Scientist: The target is the transcriptional repressor MraZ from Metamycoplasmataceae: MFIGQFERSIDSKNRVVLPPSFKNDLGNIFYLTISSGKKLEIRNVQEFENFVDKIDQNNQLDPNIQKYKRFILARTIKVETDKLGRFLIPENFLKAIAIKKTISFVGMGRIIEIWASENLEMQLDELENDSTIDDLAAEMLKKGYKL

The starting nanobody, numbered sequentially rather than by an antibody scheme, is: QVQLVESGGGLVQPGGSLRLSCAASGSLFRLSIMGWYRQAPGKQRELVAHINIDGSTNYADSVKGRFTISRDNAKNTVYLQMNSLKPEDTAVYYCNELVLVPDPDSADGILVPLSWGQGTQVTVSS

Predicted starting complex, target first:
């Protein structure tokens, strides 16, 4: 279970240190995917298999399933950490999240998100400054979400 | 873990063709980058071709246009079709699962093998 927020620098060789608290559940080998919303997603090997298996349960001739699989699989790489616990983020992945200086790892339970740190900060500030999270929670409860 | 078994090597005349096969065990084959290395006598192992998760392919310059890598996820098998074979293609060919690792000399990283098969010998001679 991945929880918490951790800011990290990216060095001149596009390497970043994996937060130590994520190491045991993630392992040394994992999948890095460009997601929508200018973020990356990290899944361990089993979680990535589960993710793709769910997509594969649909009709594979459905054009929407084909588009979604292409969006995921063409934008995914399998990576391994080095002996210092660093992994590579390819340059096109960094561009996809509009990287500036640092990234932030965010534990999301089953997956980890990677954001450009400034973009994450803006997202969180927006939610706090106008009571947006309370309004969101109220609307979700009206729609039957469990909170 | 993926276990790998190569087959399809043999003796062939220059200009001939061979198709190498690599049978993989494990449910994760379809989510793996697969590749072929070769090792000629007295030389270091070199990456010949690889095929990504999405099916896109890359080739070493020495084999581009002559070799084709492909995969069959239903059979958990990766293939190397080798056409227009030359004596310099003589080597032991190894199937591999590949991962992207940091490279101390480059920001692009490098694909490296996680595992090796026993290899299959290809000999091209008249």
């Amino acid at each position: 279970m991945f929880i918490g927020q951790f800011e990290r620098s990216i060095d001149s060789k596009n390497r970043v240190v994996l937060p130590p608290s994520f190491k045991n559940d993630l392992g040394n080998i994992f999948y890095l995917t460009i997601s929508s919303g200018k973020k990356l997603e990290i899944r361990n090997v089993q979680e990535f298999e589960n993710f793709v298996d769910k997509i594969d349960q649909n009709n594979q001739l459905d054009p929407n399933i084909q588009k979604y699989k292409r969006f995921i699989l063409a934008r995914t790489i399998k990576v391994e950490t080095d002996k210092l616990g660093r992994f590579l983020i390819p340059e096109n992945f960094l561009k996809a999240i509009a990287i500036k200086k640092t990234i932030s790892f965010v534990g999301m339970g089953r997956i980890i998100e990677i954001w450009a740190s400034e973009n994450l900060e803006m997202q969180l500030d927006e939610l706090e400054n106008d009571s947006t999270i309370d309004d969101l929670a109220a609307e979700m409860l009206k729609k039957g979400y469990k909170l | 873990q993926v276990q790998l078994v190569e087959s399809g090597g043999g003796l062939v005349q220059p200009g001939g063709s061979l198709r190498l096969s690599c049978a993989a065990s494990g449910s994760l084959f379809r989510l793996s980058i697969m590749g072929w290395y070769r090792q000629a006598p007295g030389k270091q192992r070199e990456l010949v071709a690889h095929i990504n998760i999405d099916g896109s392919t890359n080739y070493a310059d020495s084999v581009k246009g002559r070799f084709t890598i492909s995969r069959d996820n239903a059979k958990n098998t990766v293939y190397l079709q080798m056409n227009s074979l030359k004596p310099e293609d003589t080597a032991v060919y190894y199937c591999n699962e590949l991962v992207l690792v940091p490279d101390p000399d480059s920001a692009d990283g490098i694909l490296v093998p996680l595992s090796w098969g026993q290899g299959t010998q290809v000999t091209v001679s008249s």

How does it sit?

Colleague: The structures and effects on binding are all computed estimates, not measurements. CDR1 meets the target helix bearing Glu49, Asp53 and Asp56, while CDR2 rests against target Tyr31, Leu73 and Ala74. CDR3 follows the target strand from Ile77 to Glu80 and reaches Lys13 and Asn14.

Scientist: In CDR1, Ser27 hydrogen-bonds to target Glu49. Does Ser27Lys improve predicted binding?

Colleague: No, it is on a par. Lysine finds no lasting contact, so that bond seems dispensable. Ser27 stays.

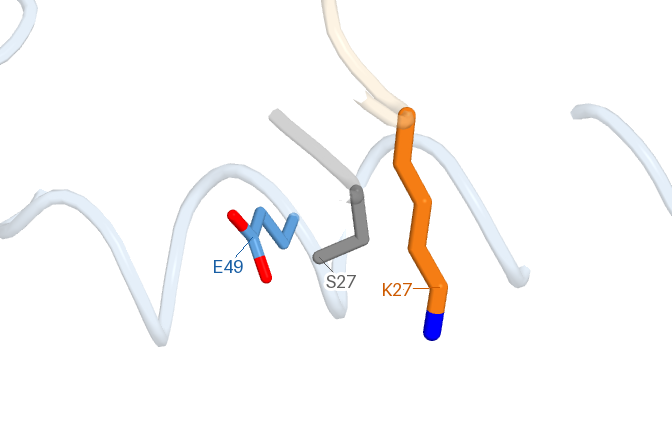
Ser27Lys near target Glu49, with the old side chain gray, the new one orange and target residues blue. These views use one predicted model apiece and draw its polar contacts as dashes; the text follows the consensus of the predictions, so the two can differ.

Scientist: CDR3's Gly109 grazes target Leu88. Is Gly109Asp expected to keep, gain or lose binding?

Colleague: Likely to lose a great deal, with no reliable placement on the target. The loop may need glycine's flexibility or small size.

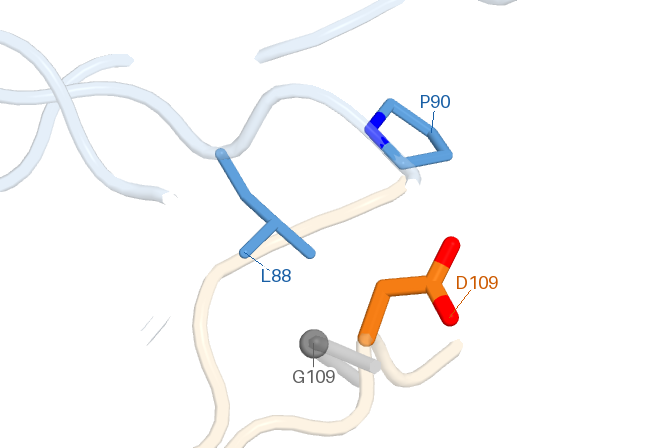
Gly109Asp near target Leu88 and Pro90.

Scientist: Val101, also in CDR3, just brushes target Glu80. Should Val101Ser be avoided?

Colleague: No, it boosts predicted binding and enters the working design. Serine lies against Glu80 and hydrogen-bonds to it, although Ser27 loses its bond to target Glu49. A hydroxyl probably suits the carboxylate better than valine's methyl groups do.

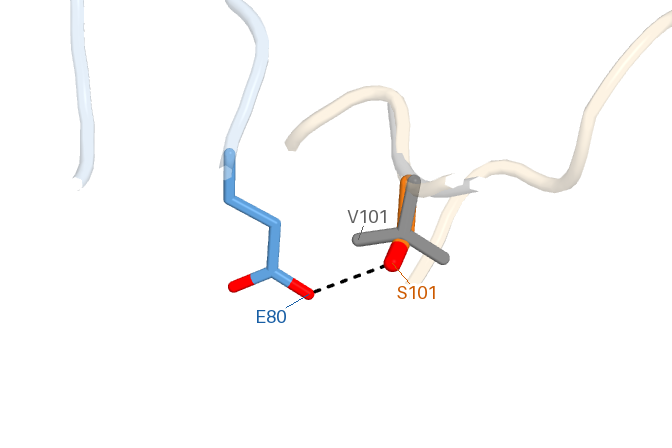
Val101Ser beside target Glu80.

Scientist: CDR1's Ile33 lightly touches target Ile77 and Lys78. Does Ile33Asp improve on the working design?

Colleague: No, predicted binding declines. Aspartate only skims Ile77 and forms no salt bridge with Lys78. A charge beside that hydrophobic residue is probably costly.

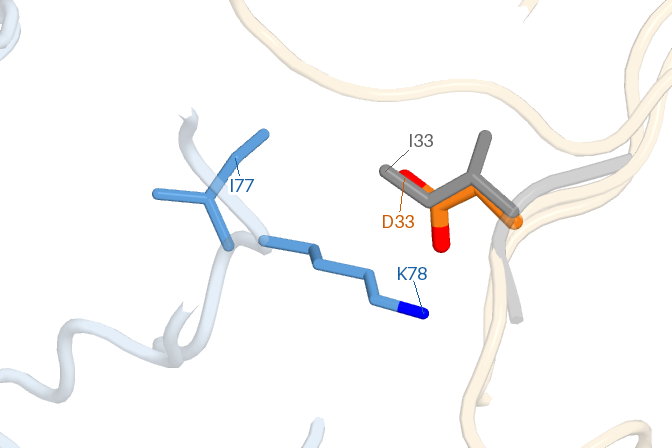
Ile33Asp near target Ile77 and Lys78.

Scientist: What is expected of Ile33Phe at the same spot?

Colleague: It is likely to keep binding unchanged. The ring settles against target Ile77 and Lys78, but the binder's Leu100 leaves Ile77, perhaps cancelling the benefit. Ile33 stays.

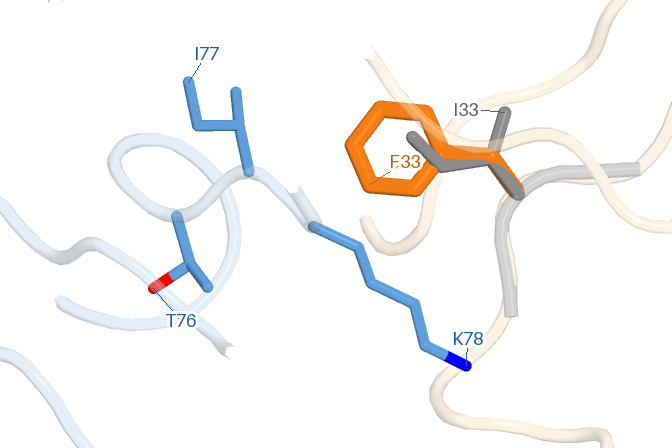
Ile33Phe near target Thr76, Ile77 and Lys78.

Scientist: CDR3's Leu100 contacts target Ile77, Val79 and Leu88, and makes backbone hydrogen bonds with Lys78 and Glu80. Should Leu100Ile with Gly109Pro, at the glycine near Leu88, be avoided?

Colleague: Yes, predicted binding drops sharply, and no trustworthy pose emerges. This round cannot separate the mutations, though rigid proline would fit the idea that position 109 needs glycine.

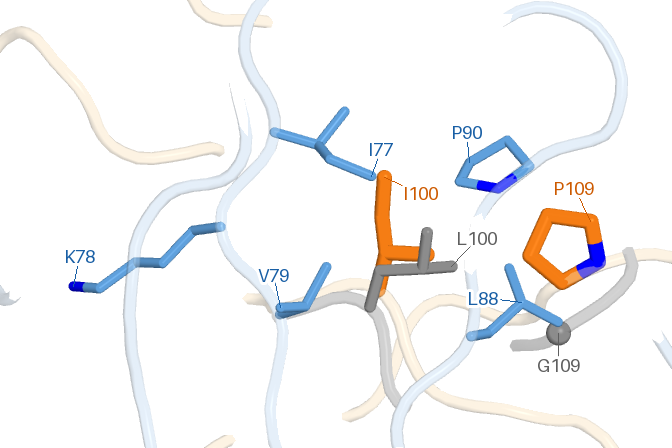
Leu100Ile and Gly109Pro near target Ile77, Lys78, Val79, Leu88 and Pro90.

Scientist: CDR3's Ala107 touches target Lys13 and Asn14, with a backbone hydrogen bond to the latter. Is Ala107Pro an improvement?

Colleague: No, predicted binding is comparable. Proline preserves those contacts, suggesting the loop tolerates its ring. Alanine is retained.

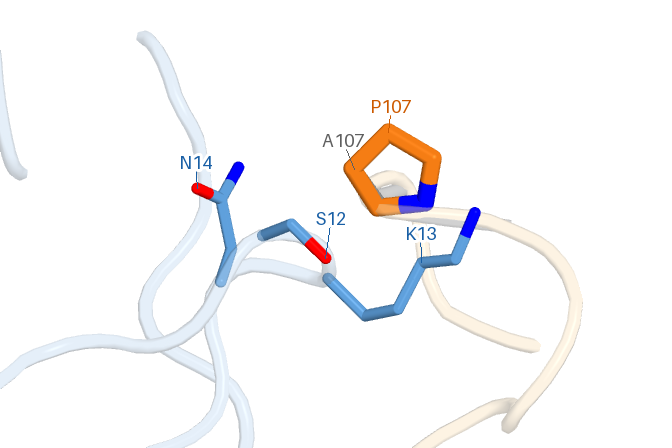
Ala107Pro beside target Ser12, Lys13 and Asn14.

Scientist: Leu100 lies along the target strand, and Asp108 grazes target Leu88. What is the forecast for Leu100Ile with Asp108Ser?

Colleague: Likely to lose binding. Isoleucine keeps the backbone bonds and target Ile77 but loses Val79 and Leu88, while serine still only grazes Leu88. Poorer hydrophobic fit is plausible, but either mutation could be responsible.

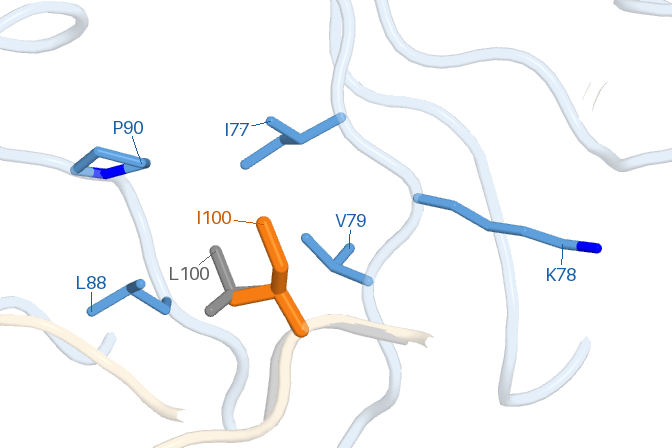
Leu100Ile near target Ile77, Lys78, Val79, Leu88 and Pro90.

Scientist: CDR3's Leu98 has no consistent target contact. Should Leu98Val be avoided?

Colleague: No, it raises predicted binding and joins the working design. Valine makes no lasting contact either. Elsewhere, binder Leu31 gains packing with target Tyr31, and binder Val99 loses it with Val79. The contacts offer no clear explanation, though valine's preference for strands might steady the loop's base.

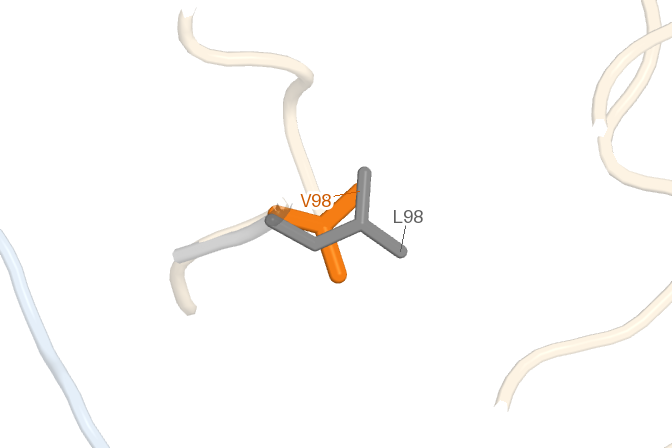
Leu98Val, with no target residue close enough to draw.

Scientist: Pro104 in CDR3 brushes target Lys13 and Arg15, and Ala107 bonds to target Asn14. Does Pro104Trp with Ala107Gln improve binding?

Colleague: No, the predicted decline is large. Tryptophan only grazes Lys13, and glutamine trades the Asn14 bond for one to target Ser12's backbone. The added bulk or the missing proline may distort the loop.

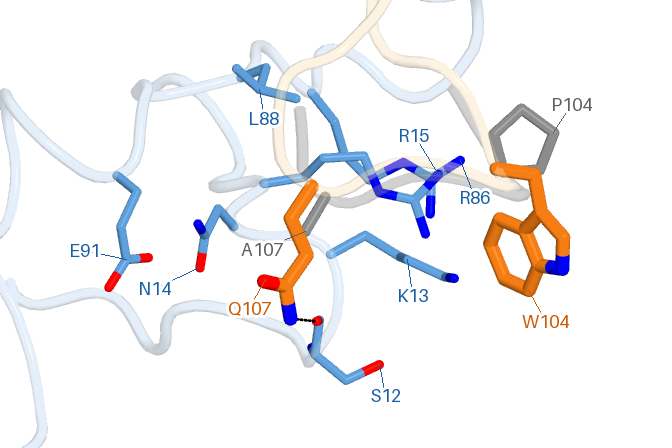
Pro104Trp and Ala107Gln near target Lys13, Asn14, Arg15 and their neighbours.

Scientist: CDR3's Val112 skims target Glu80. Would Val112Glu keep, gain or lose binding?

Colleague: Likely to lose it. Glutamate stays near Glu80, where like charges probably repel. Binder Leu31, Ile53 and Ser101 also lose packing against target Tyr31, Leu73 and Glu80, respectively.

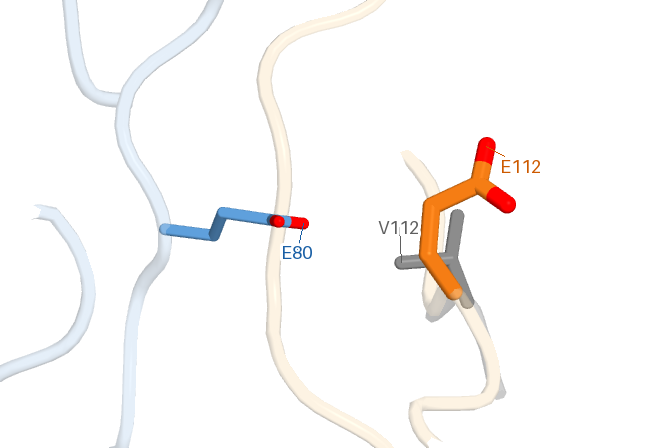
Val112Glu near target Glu80.

Scientist: CDR1's Leu28 rests on target Glu49, while CDR3's Leu111 has no stable target contact. Should Leu28Asn with Leu111Trp be avoided?

Colleague: No, predicted binding rises, and both enter the working design. Asparagine adds a hydrogen bond to Glu49, while tryptophan finds no steady partner. Binder Leu31 and Leu100 lose packing with target Tyr31 and Val79. An amide plausibly suits the acid better than leucine, but neither mutation can be credited alone.

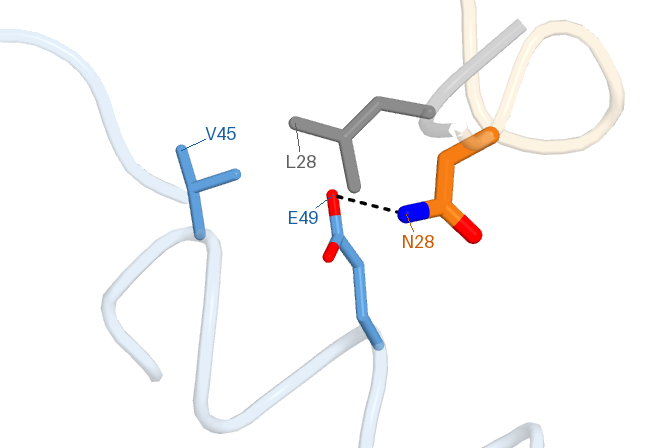
Leu28Asn near target Val45 and Glu49.

Scientist: At CDR3's base, Glu97 forms a salt bridge with target Lys78. Does Glu97Asp bind better?

Colleague: No, the prediction is about level. The bridge disappears, presumably because aspartate is too short, so it seems to contribute little. Glu97 stays.

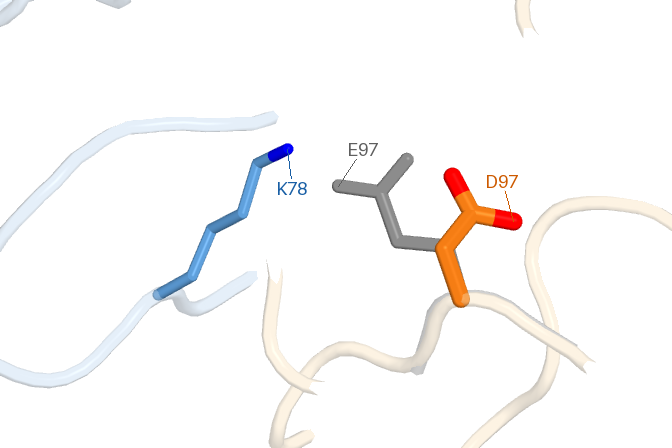
Glu97Asp near target Lys78.

Scientist: CDR2's Ile53 nestles against target Tyr31 and Leu73, and CDR3's Ser106 brushes target Lys13. What is expected of Ile53Phe with Ser106Asp?

Colleague: A large loss of binding. Phenylalanine keeps both partners and adds target Thr76, while aspartate loses Lys13. Other contacts rearrange, with binder Ser101 leaving target Glu80 and Ile33 leaving Ile77. The ring may shift the binder, though the aspartate could also be at fault.

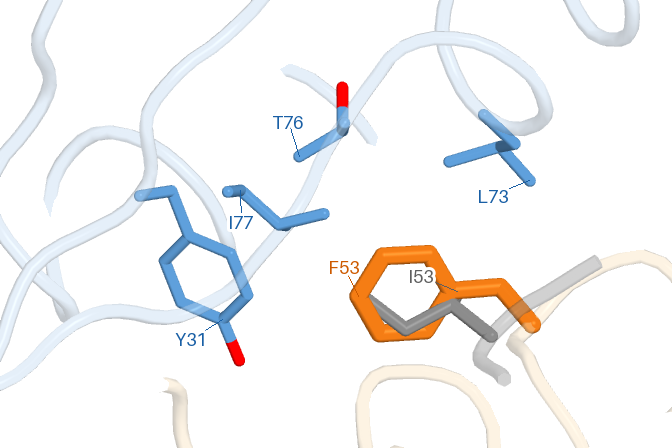
Ile53Phe near target Tyr31, Leu73, Thr76 and Ile77.

Scientist: Should Ile53Asn, alone at that Tyr31 and Leu73 patch, be avoided?

Colleague: Yes, predicted binding falls steeply. Asparagine loses target Tyr31 and scarcely reaches Leu73, and binder Ile33 again leaves Ile77. This patch apparently needs a well-fitting hydrophobic side chain.

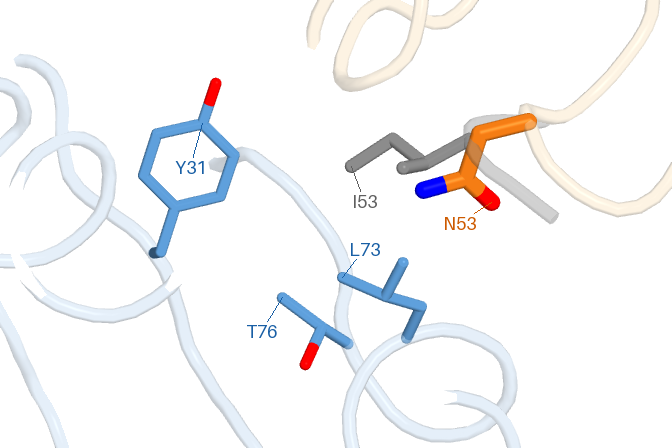
Ile53Asn near target Tyr31, Leu73 and Thr76.

Scientist: CDR1's Arg30 forms salt bridges with target Asp53 and Asp56, and CDR3's Leu114 touches target Ile29. Does Arg30Trp with Leu114Phe improve matters?

Colleague: No, predicted binding is far weaker. Tryptophan gives up the bridges and lies against target Val52 and Lys69, while phenylalanine keeps Ile29. Lost charge pairing is the likelier cause, though this round does not isolate it.

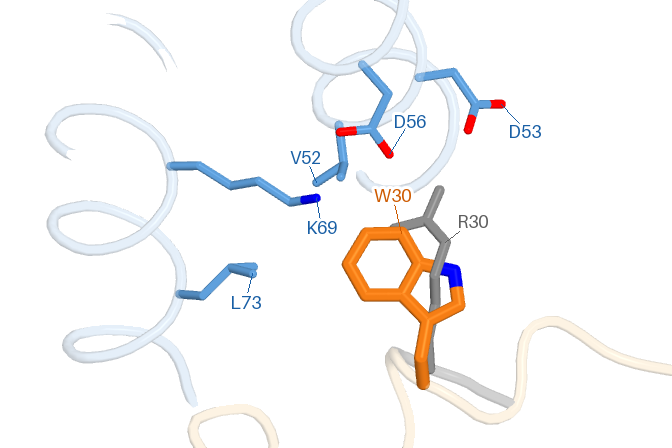
Arg30Trp near target Val52, Asp53, Asp56, Lys69 and Leu73.

Scientist: Ala107 still touches target Lys13 and bonds to Asn14. Would Ala107Ser keep, gain or lose binding?

Colleague: Likely to keep it. Serine touches both and preserves the backbone bond, which probably matters more than the choice among compact side chains. Alanine remains.

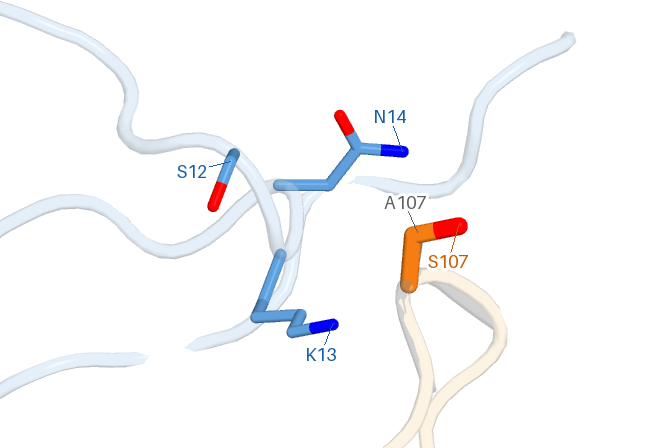
Ala107Ser beside target Ser12, Lys13 and Asn14.

Scientist: Leu100 now contacts target Leu88 and bonds through its backbone to Lys78 and Glu80. Should Leu100Ile alone be avoided?

Colleague: Yes, predicted binding drops. Isoleucine keeps those contacts and adds target Ile77, but binder Ile33 loses its hold there. Branching closer to the backbone may fit less well, consistent with the earlier rounds containing this mutation.

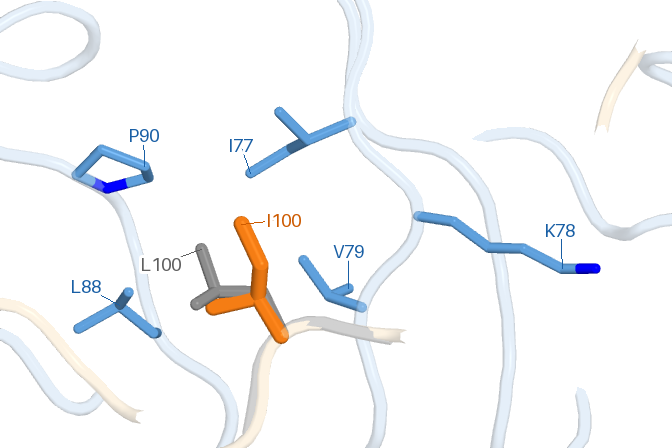
Leu100Ile near target Ile77, Lys78, Val79, Leu88 and Pro90.

Scientist: Which design comes out best?

Colleague: The one carrying Leu28Asn, Leu98Val, Val101Ser and Leu111Trp. It is predicted to bind far better than the start, with a confidently modelled interface: QVQLVESGGGLVQPGGSLRLSCAASGSNFRLSIMGWYRQAPGKQRELVAHINIDGSTNYADSVKGRFTISRDNAKNTVYLQMNSLKPEDTAVYYCNEVVLSPDPDSADGIWVPLSWGQGTQVTVSS

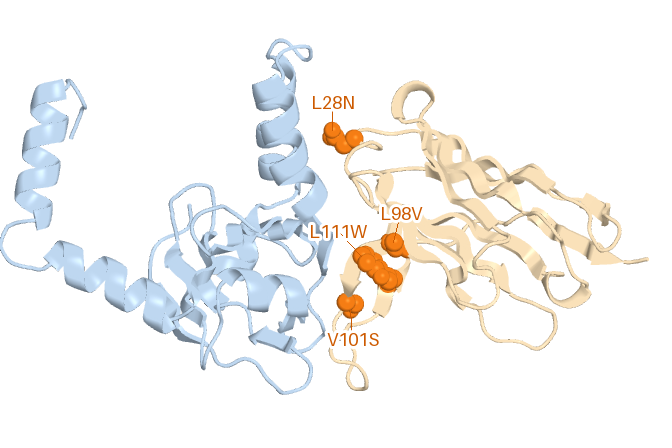
The final complex, with the target pale blue, the binder pale orange and the changed side chains as orange spheres.

Scientist: So what does this target want from a binder?

Colleague: The predictions favor a CDR3 backbone paired with target Lys78 and Glu80, with leucine at 100, glycine at 109 and a compact residue at 107 bonding to target Asn14. Valine at 98 helps, apparently indirectly. Hydrophobic residues suit the target's nonpolar patches: Leu31 by Phe48 and Val52, Ile33 by Ile77, and especially Ile53 by Tyr31 and Leu73.

The target's acids favor polar or positive partners: Ser101 for Glu80 and, on less direct evidence, Asn28 for Glu49 and Arg30 for Asp53 and Asp56. The predictions argue against acids at binder positions 33, 109 and 112, asparagine at 53 and isoleucine at 100, and suggest caution with bulky replacements at 30, 53, 104 and 107.